# A nanobody against a Microbacterium FCD domain protein

Our starting design is a 118-residue nanobody, modelled with its three binding loops against a helical face of an FCD domain protein from Microbacterium.

Target sequence: MEHGLVEVHRNGATRVAPLDFDQIRDAIALFGDSWIGSVRHAMPQIREDDVAYLVELTDDMSAAGQARDVLAYGVALRAIAIGFARLEGNALRESVIELLGPQIRRFTQRSGGAFDWTASERSTREIREAIVRRDAVQTRAALVILFDDVLPGVVDRTAARGR

Starting nanobody: QVQLVEYGGGSVQAGGYLRLSCVASGSISIIYDMGWYRQAPGKERELVASINVLGRTKYADSVKGRFTISRDNAKNTVYLQMNSLKPEDTAVYYCAATEILRTDPDYWGQGTQVTVSS

This is the structural model for those sequences.
Amino acid sequence: MEHGLVEVHRNGATRVAPLDFDQIRDAIALFGDSWIGSVRHAMPQIREDDVAYLVELTDDMSAAGQARDVLAYGVALRAIAIGFARLEGNALRESVIELLGPQIRRFTQRSGGAFDWTASERSTREIREAIVRRDAVQTRAALVILFDDVLPGVVDRTAARGR
Amino acid sequence: QVQLVEYGGGSVQAGGYLRLSCVASGSISIIYDMGWYRQAPGKERELVASINVLGRTKYADSVKGRFTISRDNAKNTVYLQMNSLKPEDTAVYYCAATEILRTDPDYWGQGTQVTVSS
Repeated sequence: MEHGLVEVHRNGATRVAPLDFDQIRDAIALFGDSWIGSVRHAMPQIREDDVAYLVELTDDMSAAGQARDVLAYGVALRAIAIGFARLEGNALRESVIELLGPQIRRFTQRSGGAFDWTASERSTREIREAIVRRDAVQTRAALVILFDDVLPGVVDRTAARGR
Repeated sequence: QVQLVEYGGGSVQAGGYLRLSCVASGSISIIYDMGWYRQAPGKERELVASINVLGRTKYADSVKGRFTISRDNAKNTVYLQMNSLKPEDTAVYYCAATEILRTDPDYWGQGTQVTVSS
């Protein structure tokens, strides 16, 4: 029921439309499913240089979390997901992940106070360690926790605050 | 289909400063790193500085402490502040952009001349 991203006031001023939290939940779920689905296809393709590259991205994500910078955290998260889709070689999956990025970015722009940074940093460490080990099962397990528990919790807390 | 346009080149005396900027347009969502390379006459093109979308930077040893790269993701623009310029910094400076998981630039600007005179 909350749909769209821009709304115009009667006095001519432009305002940002209210967030559609059901749409945001759906976007997070699809983003997570798409990334999780890429892991088993990407991991057999992964090379030493790819591991180093993705580990640097997880270090960037951890630094963002330690700074409590939700926007930088979201940028790093999306970059890692795109990296997996590129390793997989699936241009359609990459397009799906990119399509969802703007909704996730707009949500992160407004949700900083609702983040559980302890849980988010734990997920980041688990993803990093799984990538170092090239462990597809551990990577998927860490992503399931992030996208089924941690990030939906942020959405729920944000929605409770804005109602 | 990324296009890169450099601004800010020119001539300056040793000890001076210049600020270069590079504006990216087109399919920029796939660009992860942007940076500056330079090529002096008779020399190979070399990395000067790069910055990723999160602000992580890399510098050539020859410019550390004198040059600063920065990025404005909202404007898709990368800046190179060049201080304490030396005649050895004279070169054509190229903006470059690299897609995620690539190590070599995928896109190049046209280049801008920087000349540092004694």

Numbering runs sequentially along each chain, without an antibody scheme. Every structure and every change in binding we discuss is computed, and none has been checked by experiment.

In CDR1, Y32 rests against the target's Y53 and L57. In CDR2, V53 and L54 cover a patch around the target's V75, while N52 and R56 make polar contacts with its D60. In CDR3, I100 and L101 lie along a largely nonpolar stretch, and E99 forms a salt bridge with the target's R86, which also has the nanobody's R102 nearby.

Each trial makes one substitution in the nanobody and compares it with the reference, our best design so far.

## Trial 1: I to F at position 100

Changing I to F at position 100 is predicted to be very harmful. The isoleucine sits against the target's Y53, A79 and I82, but with phenylalanine the nanobody cannot be placed reliably. Perhaps the flat ring suits this spot poorly. We keep the starting design.

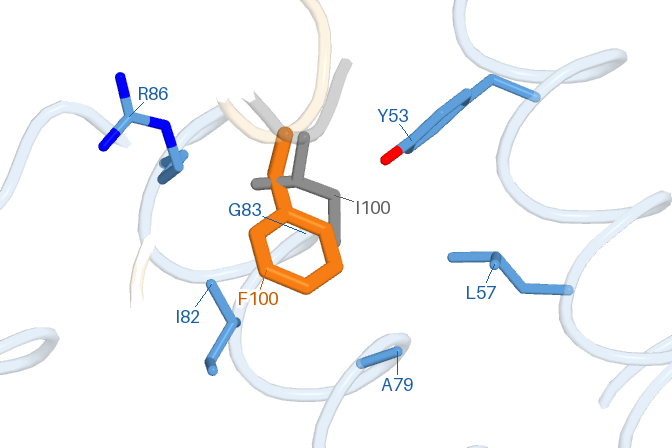
I to F at position 100, with the old side chain gray, the new one orange, and target residues including Y53, A79 and I82 blue. Here and below, any dashes link polar atoms that lie close in one sampled model; the text counts only contacts that most of the models share.

## Trial 2: L to M at position 101

L to M at position 101 is predicted to be helpful. Methionine keeps leucine's contacts with the target's Y53, L54, G83 and L87, along with the backbone hydrogen bond to Y53, and also reaches D50. Meanwhile, the nanobody's R102 no longer sits close to the like-charged R86 of the target. The flexible side chain may fit better, and reduced repulsion may contribute. This becomes the reference.

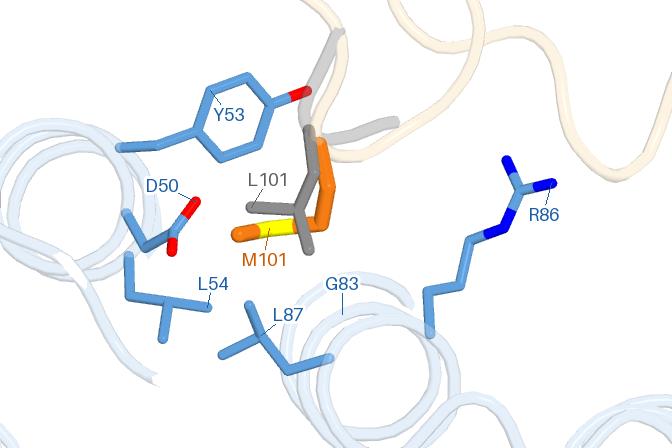
L to M at position 101, beside the target's D50, Y53, L54 and L87.

## Trial 3: M to Y at position 101

Next comes M to Y at position 101, which is predicted to be strongly harmful. Where methionine nestles among the target's Y53, L54, G83 and L87, tyrosine leaves us without a dependable model of the complex. A rigid ring with a polar tip may be hard to accommodate here.

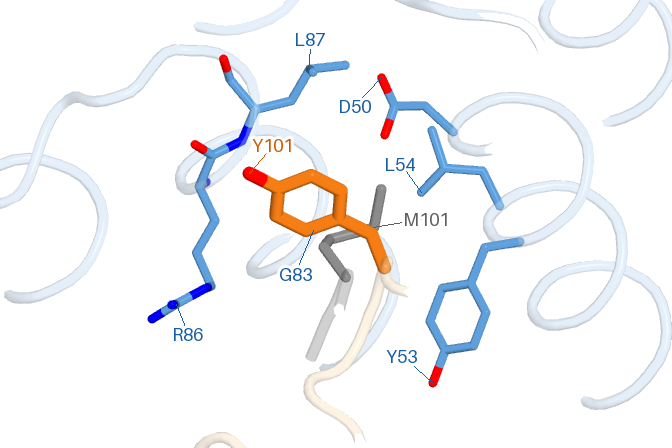
M to Y at position 101, with the target's Y53, L54, G83 and L87.

## Trial 4: E to D at position 99

For E to D at position 99, the prediction is very harmful. Yet aspartate still touches the target's R86 and keeps the salt bridge. The nanobody's Y32 even gains contact with the target's Y53, and I100 with A79 and R86. These contacts do not explain the loss, so we keep glutamate without knowing why it does better.

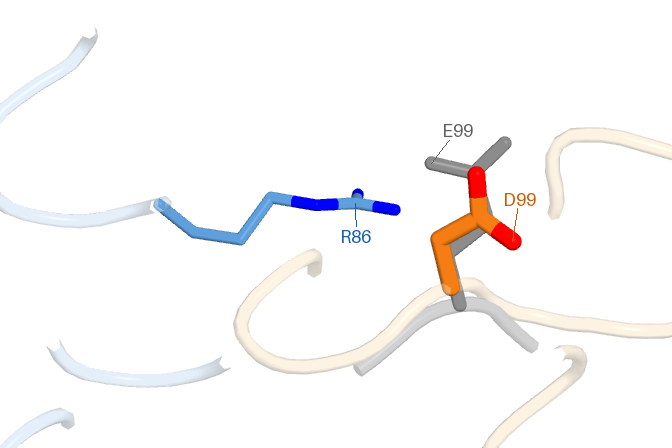
E to D at position 99, next to the target's R86.

## Trial 5: Y to N at position 32

Y to N at position 32 is predicted to be a helpful substitution. In the current reference, tyrosine touches the target's L57 and A79 and hydrogen-bonds to D60. Asparagine trades all that for a hydrogen bond to the target's Y53. Elsewhere, the nanobody's I30 meets R86 and its I100 meets A79. Removing the ring may let the loops settle differently. Our reference now carries N32 and M101.

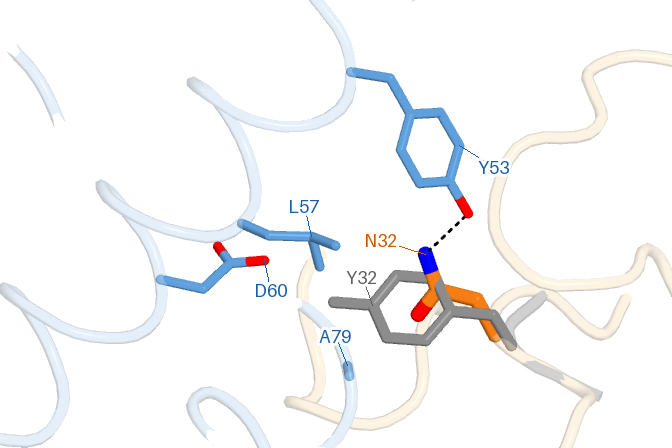
Y to N at position 32, among the target's Y53, L57, D60 and A79.

## Trial 6: E to W at position 99

E to W at position 99 is predicted to be harmful. Tryptophan still leans on the target's R86 but, being uncharged, cannot form the salt bridge. The nanobody's I30 also loses touch with R86. Charge may matter, though aspartate has shown that it is not enough.

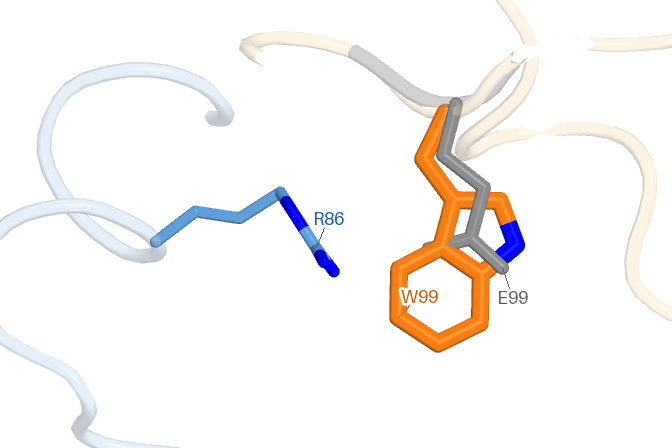
E to W at position 99, alongside the target's R86.

## Trial 7: I to G at position 100

With I to G at position 100, the predicted effect is severely harmful. Isoleucine now touches the target's A79 and I82, and its backbone hydrogen-bonds to R86. The glycine variant finds no convincing placement. Losing the side chain plausibly removes nonpolar contact and loosens the loop.

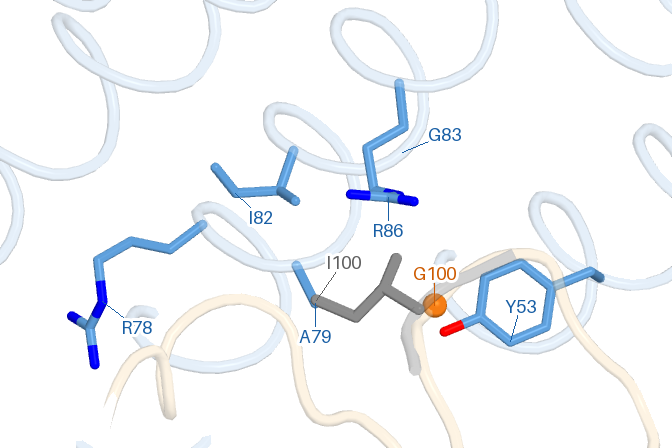
I to G at position 100, near the target's A79, I82 and R86.

## Trial 8: R to K at position 56

Although conservative, R to K at position 56 is predicted to be very harmful. Both residues form salt bridges with the target's E56 and D60, but only arginine also lies snugly against E56. Its broad, flat charged group may supply a fit that lysine's small tip cannot.

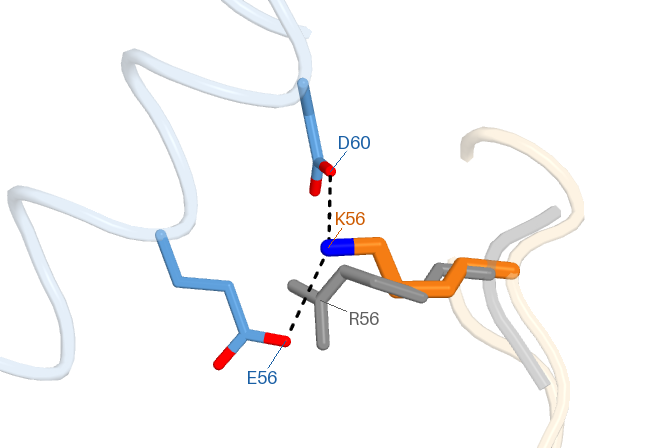
R to K at position 56, facing the target's E56 and D60.

## Trial 9: I to V at position 100

I to V at position 100 removes just one carbon and is predicted to be highly harmful. Valine still touches the target's A79 and I82, but the backbone hydrogen bond to R86 disappears. In CDR1, S29 loses its backbone hydrogen bond to the target's R78, and I30 leaves R86. Isoleucine may help position both loops.

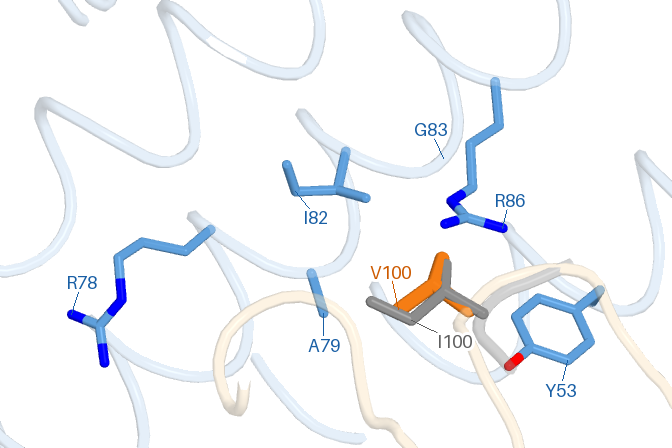
I to V at position 100, with the target's R78, A79, I82 and R86.

## Trial 10: M to Y at position 101

We return to M to Y at position 101, now with N32 present, and again it is predicted to be very harmful. Methionine's contacts, from the target's D50 to L87, give way to an uncertain placement. The change in CDR1 does not seem to make the ring any more welcome.

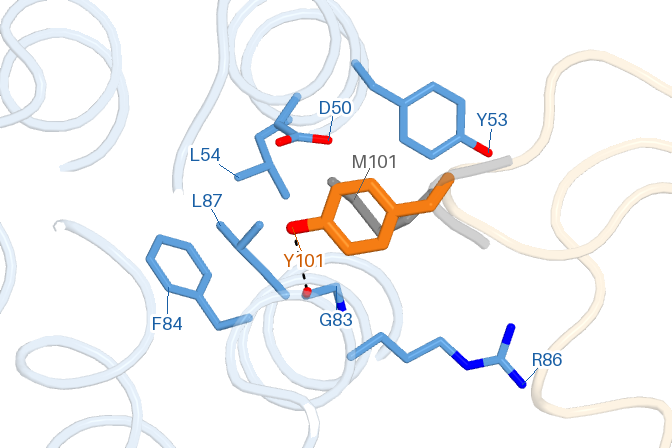
M to Y at position 101, surrounded by target residues including D50, Y53, F84 and L87.

## Trial 11: I to L at position 30

I to L at position 30 is predicted to be harmless, leaving things about level. Isoleucine touches the target's R86, whereas leucine touches E94 and E98. The new contacts may offset the old, or this position may contribute little. With no clear gain, the reference stays.

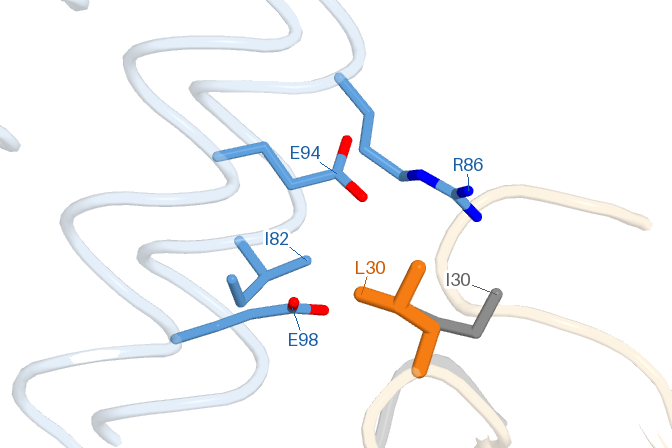
I to L at position 30, shown with the target's I82, R86, E94 and E98.

## Trial 12: R to L at position 102

The substitution R to L at position 102 is predicted to be strongly harmful. Arginine only grazes the target's Y53, yet the leucine variant has no trustworthy placement. Direct contacts cannot account for this, though an effect on loop shape is possible.

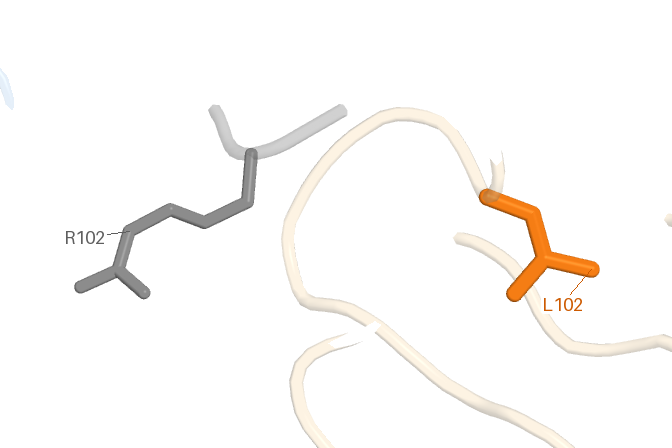
R to L at position 102, laid onto the earlier design's pose, with no target residue close enough to draw.

## Trial 13: R to T at position 56

R to T at position 56 is also predicted to be very harmful. Arginine pairs with the target's E56 and D60, while threonine yields no reliable arrangement of the complex. Short and neutral, it presumably cannot serve that acidic patch.

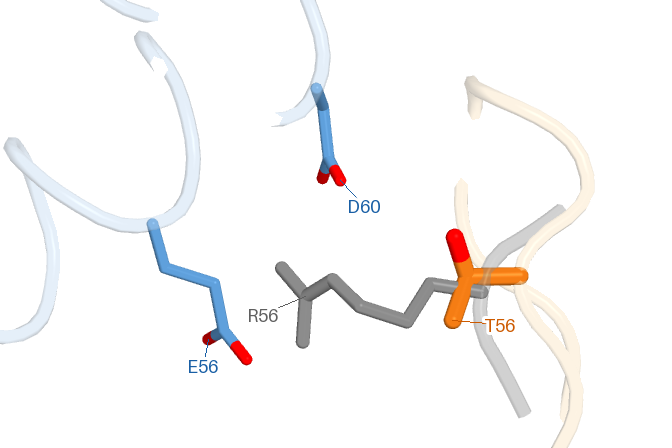
R to T at position 56, beside the target's E56 and D60.

## Trial 14: E to D at position 99

Tried on the current reference, E to D at position 99 is once more predicted to be highly harmful. The contact and salt bridge with the target's R86 both survive. Glutamate's extra reach might allow better geometry, but the contacts leave the question open.

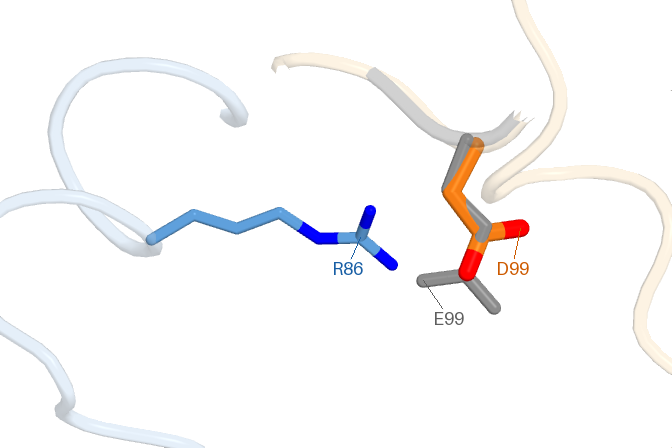
E to D at position 99, with the target's R86.

## Trial 15: I to F at position 100

Revisiting I to F at position 100, we find it is still predicted to be very harmful. This time phenylalanine keeps the contacts with the target's A79 and I82 and the backbone hydrogen bond to R86. The nanobody's I30 does lose R86, but that was tolerated in trial 11. Poor shape matching remains a guess.

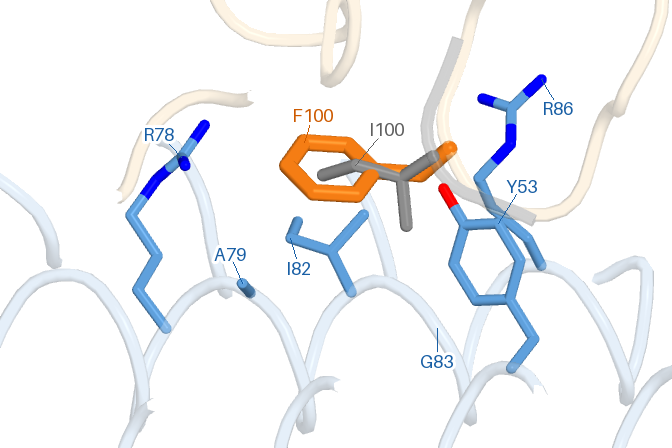
I to F at position 100, among the target's R78, A79, I82 and R86.

## Trial 16: N to S at position 32

N to S at position 32 is predicted to be severely harmful. Serine keeps the hydrogen bond to the target's Y53, although the nanobody's I30 loses contact with R86. That hardly explains so large a drop, but it suggests that being small and polar is insufficient here.

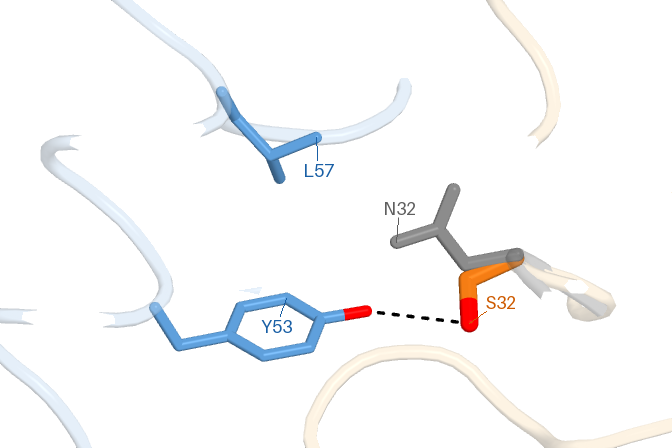
N to S at position 32, near the target's Y53 and L57.

## What this target wants from a binder

Our best design comes from trial 5 and carries L to M at position 101 and Y to N at position 32. It is predicted to bind far better than the starting design, with moderate confidence in the modelled interface.

Final nanobody: QVQLVEYGGGSVQAGGYLRLSCVASGSISIINDMGWYRQAPGKERELVASINVLGRTKYADSVKGRFTISRDNAKNTVYLQMNSLKPEDTAVYYCAATEIMRTDPDYWGQGTQVTVSS

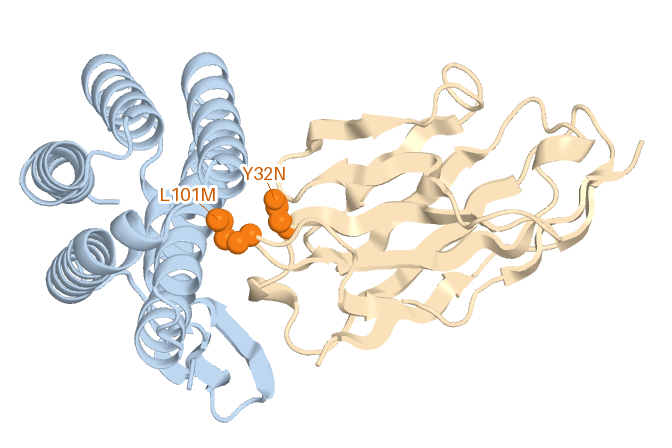
The final complex, with the target pale blue, the nanobody pale orange, and side chains that differ from the start as orange spheres.

The predictions favor a nonpolar center in CDR3: isoleucine at 100 against the target's A79 and I82, and flexible methionine at 101 among its Y53, L54, G83 and L87. Around this, they favor glutamate at 99 for the target's R86, arginine at 56 for its E56 and D60, and asparagine at 32 for its Y53. Arginine at 102 seems worth keeping, while position 30 accepts isoleucine or leucine. The nanobody's S29, N52, V53 and L54 also make contacts, but go untested.

The predictions warn against the aromatic rings tried at 99, 100 and 101, and against shortening the side chains at 32, 56, 99 and 100. On this modelled surface, even a substitution that preserves a salt bridge or hydrogen bond can be costly.